Engineer: The target is an EthD family reductase from Rhodococcus, and the site is a patch of helices and strands. The binder is a nanobody, with numbering sequential along each chain rather than by an antibody scheme.

Target: MYRLVAAYNHPEDPEKFLEHYRNVHSKLALKQQGIRNYEWGVCSTPDGSTPPHFLVAVCDWDSKEAMLADMASPEGQQGAADLENFAQAGVSFDFYEITKDI

Starting binder: EVQLVESGGGVVQPGRSLRLSCAASGFRIRYKNMHWVRQAPGKGLEWIGNIAAFSIIKYNPSLKSLVTISRDDSTNTLYLQMNSLRAEDTAIYYCARVDYDRETLEPSDYWGKGTLVTVSS

Analyst: All structures and binding effects here are computed predictions, not laboratory measurements. Each round changes the baseline, the best design so far.

Engineer: How does K58R/Y100D alter the way the binder recognises the target?

Analyst: Predicted recognition worsens sharply. The binder's Y100, in CDR3, lies against target P74 and Q77, while its K58 only grazes target A72. Afterwards, no reliable binding pose emerges. Trading an aromatic ring for a small acid is the likelier cause, though the changes come together.

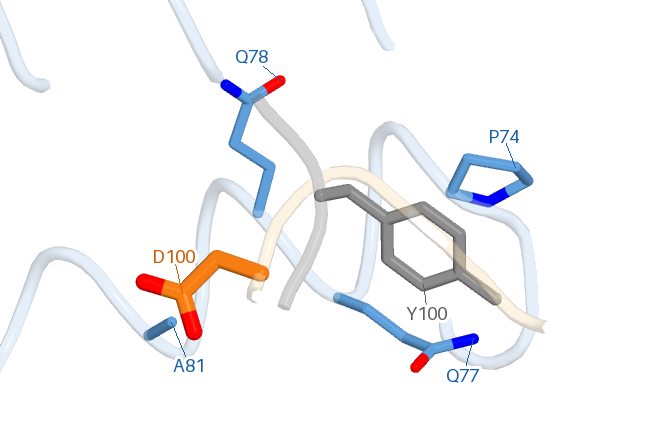
Y100D beside target P74, Q77, Q78 and A81, with the old side chain gray, the new one orange and target residues blue. Here and below, any dashes link polar atoms that lie close in one sampled model; a bond that most other predictions lack is treated as absent in the text.

Engineer: How would you describe the impact of I56T/Y100R on binding?

Analyst: Strongly negative in the prediction, with no dependable pose. The binder's I56, in CDR2, rests on hydrophobic target L68 and M71. Threonine is smaller and more polar, and arginine replaces the Y100 ring, so either could be responsible.

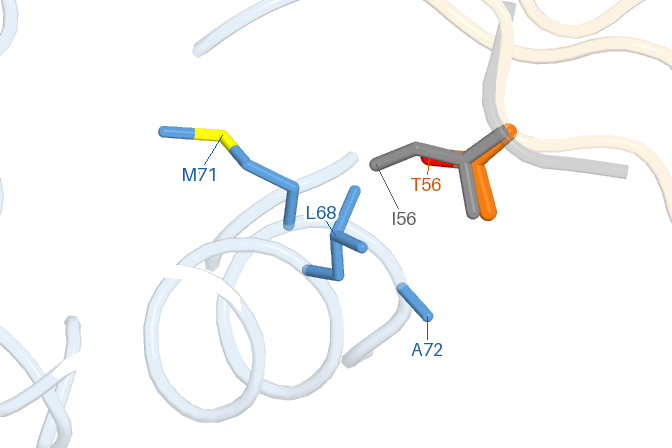
I56T beside target L68, M71 and A72.

Engineer: Does F27R/Y31V/K58F render the binder less effective?

Analyst: Yes, it is predicted to be far less effective, and its placement becomes uncertain. The binder's Y31, in CDR1, leans on target L83, which valine may be too short to reach. Binder F27 and K58 hardly meet the target, although F27 could support the loop's shape.

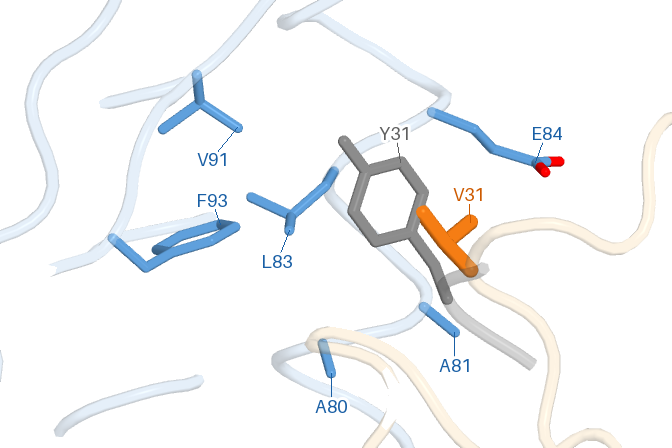
Y31V near target L83, E84, V91 and F93.

Engineer: Relative to the baseline, would R102P/L105I be expected to raise or lower binding?

Analyst: Lower it, most likely. In CDR3, binder R102 lies along target V24 and L28, forms a salt bridge with D82 and makes a backbone hydrogen bond to K31. Binder L105 covers target P74 and E75. Neither replacement holds a steady contact, and new packing of binder Y31 against target E84 apparently cannot compensate.

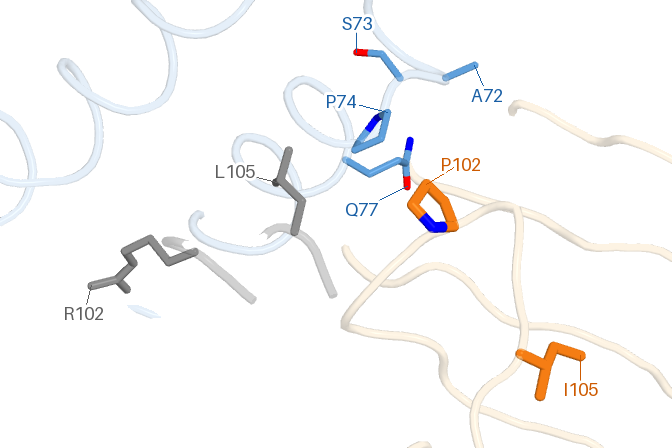
R102P/L105I near target A72, S73, P74 and Q77, with the old binder laid onto the new pose.

Engineer: How does R30Y/N33L/F54T alter recognition?

Analyst: It becomes much worse in the model, with no reliable pose. Binder F54 nestles against target M71, F93 and F95, a hydrophobic cluster that threonine would cover poorly. But binder N33 also meets target Q77, and binder R30 brushes target V91 and F93, so the blame may be shared.

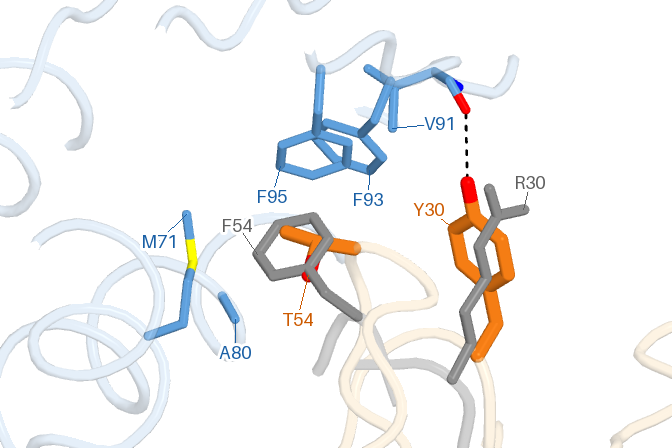
F54T and R30Y near target M71, V91, F93 and F95.

Engineer: What is the impact of Y100M alone?

Analyst: Strongly negative for predicted binding. This single change leaves the binder without a trustworthy pose. Methionine is hydrophobic but flexible, which suggests that target P74 and Q77 need something more like tyrosine's broad, flat face. Aromatic rings often stack well on proline.

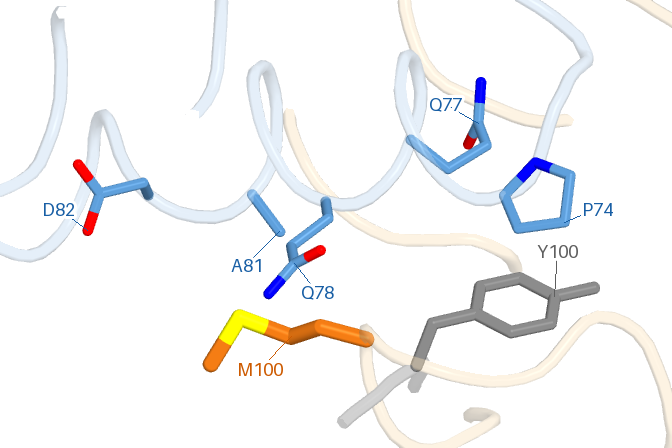
Y100M beside target P74, Q77 and Q78.

Engineer: Does D101S/R102W make the binder less effective?

Analyst: Yes, far less, by prediction, and no convincing complex forms. Binder D101 only skims target Q78. Tryptophan at binder 102 cannot reproduce arginine's salt bridge to target D82, and its bulk may be awkward, but neither change is isolated.

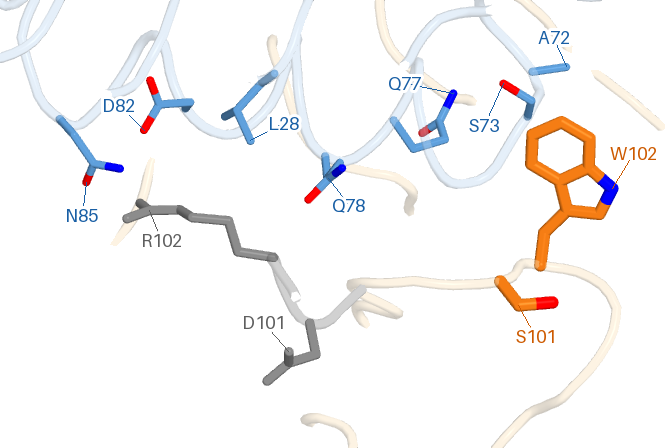
D101S/R102W laid onto the earlier design's pose, near target L28, Q78 and D82.

Engineer: Would K32R/R102P be expected to raise or lower binding?

Analyst: Raise it, most likely, and this becomes the baseline. Binder R32 keeps lysine's packing on target A81 and salt bridge to E84. Binder P102 gives up arginine's side-chain contacts but retains the backbone hydrogen bond to target K31. Binder R28 now rests against target E84, and binder N33 gains a hydrogen bond to target Q77. Better seating of CDR1 may explain the gain. R102P fares worse alongside L105I, so the credit belongs to this pair.

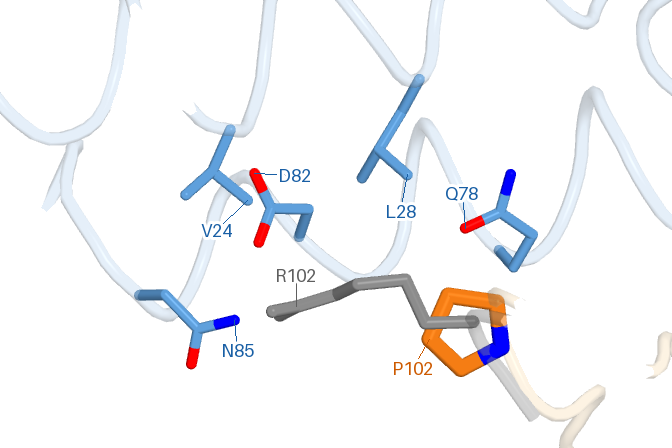
R102P near target V24, L28, Q78 and D82.

Engineer: How does R32W/I56Y/P102Y alter recognition?

Analyst: Predicted recognition worsens greatly. Binder W32 reaches target E84 through a hydrogen bond in place of the salt bridge. Binder Y56 keeps target L68 but trades M71 for A72, and binder L105 leaves target P74. Binder Y102 adds packing on target L28 and Q78, and binder Y100 and D101 gain backbone hydrogen bonds to that glutamine. The lost charge pairing and hydrophobic fit may outweigh these additions.

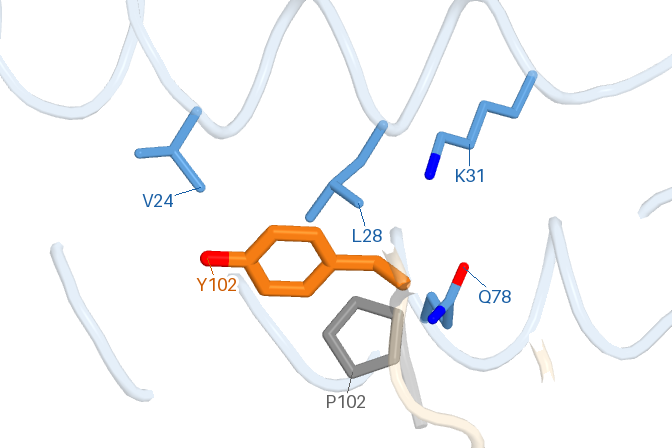
P102Y near target V24, L28, K31 and Q78.

Engineer: How would you describe the impact of R30K/Y31H/R32I?

Analyst: Very negative in the model, leaving no dependable pose. In the baseline, binder R30 hydrogen-bonds to the backbone of target V91, binder Y31 covers target L83 and E84, and binder R32 pairs with that glutamate. Isoleucine cannot make the salt bridge, which is one plausible cause.

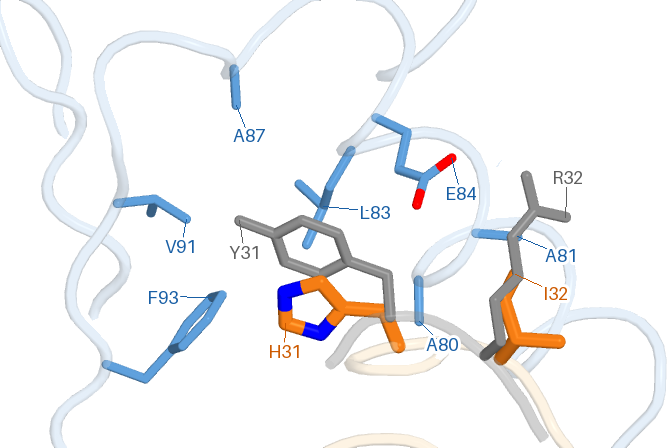
Y31H and R32I near target A81, L83 and E84.

Engineer: Does R30L/Y31W render the binder less effective?

Analyst: No, it is predicted to be about equally effective, so the baseline stays. Binder L30 loses the bond to target V91, and binder R28 stops packing against target E84. Binder W31 keeps target L83 while exchanging E84 for F93. A larger aromatic seems acceptable here, and may offset the losses.

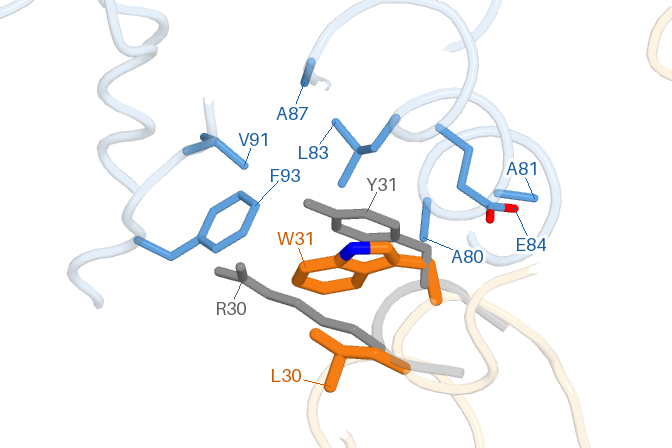
R30L/Y31W near target L83, E84, V91 and F93.

Engineer: Would F54I/Y100N/E103D be expected to raise or lower binding?

Analyst: Lower it considerably, with the modelled placement becoming unreliable. The binder loses two rings, one against target M71, F93 and F95, the other against target P74 and Q77. That probably matters more than shortening binder E103, which only grazes target K31.

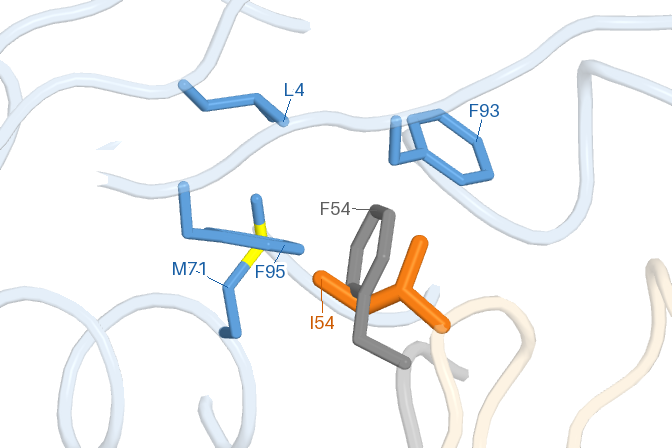
F54I near target L4, M71, F93 and F95.

Engineer: How does R30K/P102E/D109V alter recognition?

Analyst: Predicted recognition is essentially unchanged, and the changes are not kept. Binder K30 loses the bond to target V91, again suggesting that it is dispensable. Binder E102 keeps the backbone bond to target K31 and touches Q78, but sits near the like charge of D82, so those effects may cancel. Binder 109 has no stable contact either way.

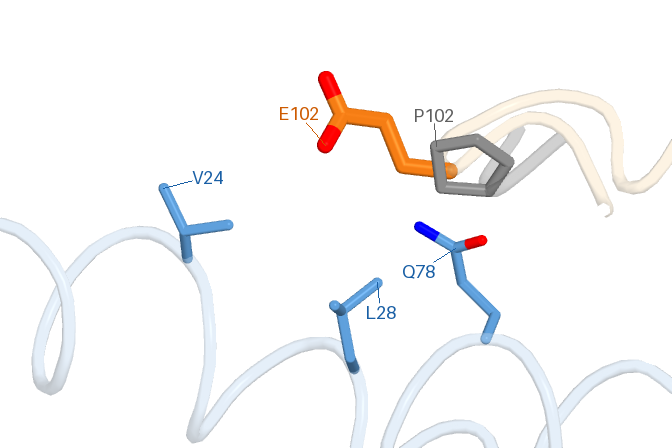
P102E near target V24, L28 and Q78.

Engineer: What is the impact of A52L on binding?

Analyst: Positive in the prediction, and it joins the baseline. Binder A52, in CDR2, makes no lasting contact, whereas leucine reaches target A72 and Q77. The longer hydrophobic side chain seems to fill unused space, enough to outweigh binder L105 losing its hold on target P74.

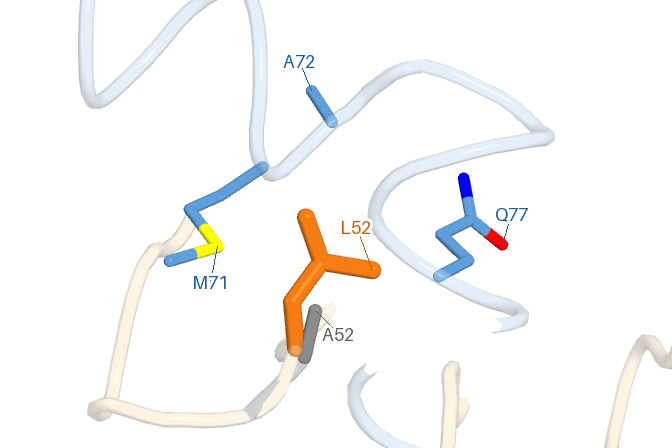
A52L beside target M71, A72 and Q77.

Engineer: Does R32F/Y100L make the binder less effective?

Analyst: Yes, modelled binding is weaker. Binder F32 touches target A81 and E84 but forms no salt bridge, and binder L100 keeps target P74 but loses Q77. Binder P102 moves onto target P74 and E75, giving up its bond to K31. Nonpolar packing seems a poor substitute for what is lost.

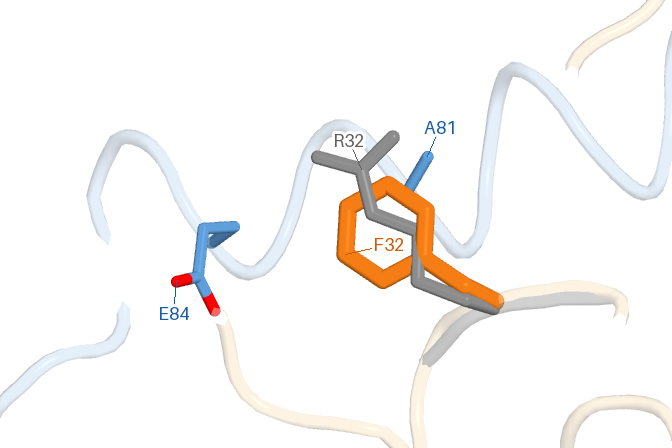
R32F beside target A81 and E84.

Engineer: Relative to the baseline, would R28A/V98Q/D109V be expected to raise or lower binding?

Analyst: Raise it, most likely, and all three carry forward. Binder A28 keeps the packing and backbone hydrogen bond with target E84, so arginine appears unnecessary there. Binder 98 still only brushes target Q77, and binder 109 still has no steady partner. The contacts do not explain this gain.

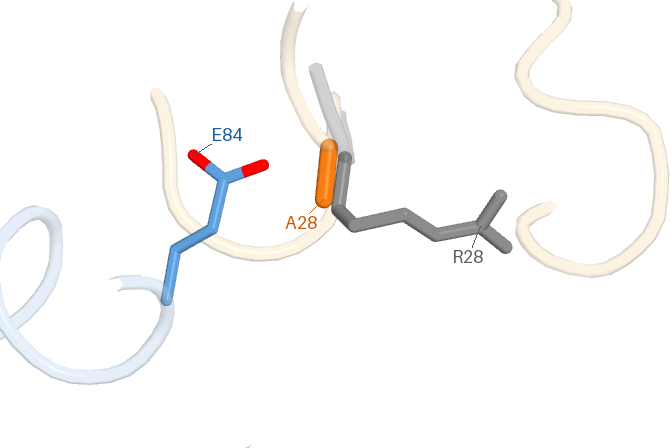
R28A beside target E84.

Engineer: How does N33D/Y100N alter recognition?

Analyst: It worsens markedly in the prediction. Binder D33 still touches target Q77 but loses the hydrogen bond, perhaps because aspartate lacks asparagine's donor group. In this baseline, binder Y100 spans target P74, Q77 and Q78, with a backbone bond to Q78. Asparagine there keeps only P74, so both changes erode the grip on one helix.

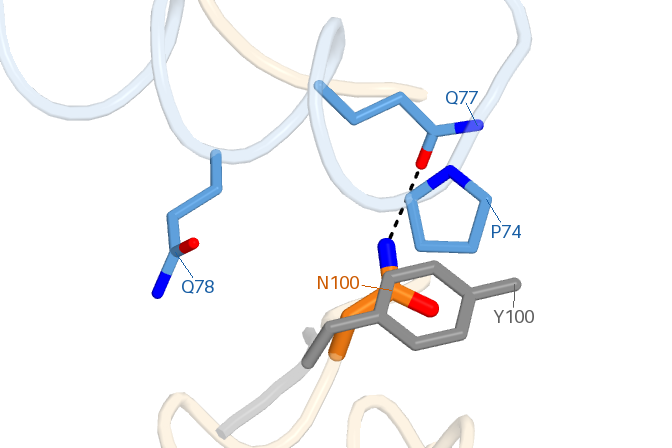
Y100N beside target P74, Q77 and Q78.

Engineer: How would you describe the impact of P102S?

Analyst: Negligible for predicted binding, so proline stays. Binder S102 loses the backbone bond to target K31 and only skims K31 and Q78. Neither that bond nor proline's rigidity appears essential in this baseline.

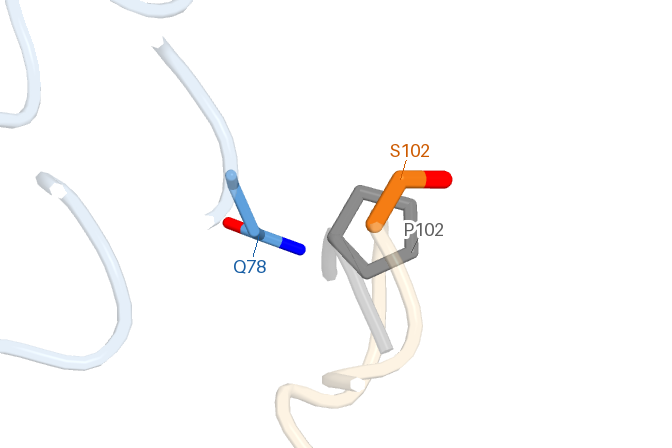
P102S beside target Q78.

Engineer: Which design is best overall?

Analyst: The one carrying R28A/K32R/A52L/V98Q/R102P/D109V. It is predicted to bind far better than the start, with a confidently modelled interface.

Final binder: EVQLVESGGGVVQPGRSLRLSCAASGFAIRYRNMHWVRQAPGKGLEWIGNILAFSIIKYNPSLKSLVTISRDDSTNTLYLQMNSLRAEDTAIYYCARQDYDPETLEPSVYWGKGTLVTVSS

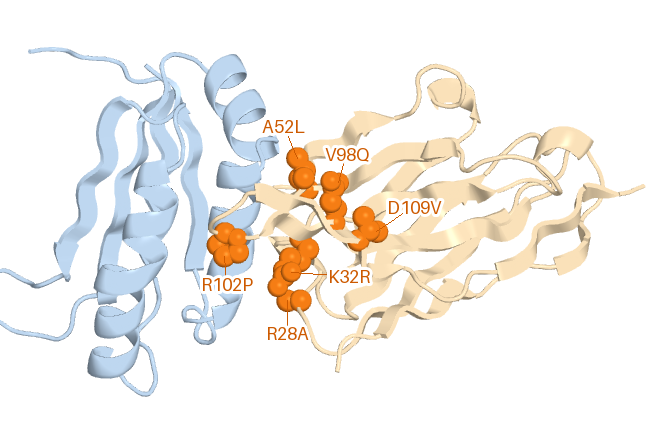
The whole final complex, with the target pale blue, the binder pale orange and side chains that differ from the start as orange spheres.

Engineer: What does this target want from a binder?

Analyst: The predictions favor tyrosine at binder 100, across target P74, Q77 and Q78. Every design replacing it fares worse, including Y100M alone. They also favor a hydrophobic CDR2, with L52 against target A72 and Q77, F54 against target M71, F93 and F95, and I56 against target L68 and M71. Of those three, only L52 is tested in isolation.

In CDR1, combined changes point to an aromatic at binder 31 for target L83, a positive charge at binder 32 for target E84, and asparagine at binder 33 for target Q77. Binder 28, 101 and 102 contribute backbone hydrogen bonds, and binder 28, 30 and 102 tolerate some variety, although large aromatics at 102 appear only in losing designs.

The predictions argue against shrinking the aromatic anchors, making the hydrophobic patch polar, or giving up the salt bridge to target E84 for extra bulk.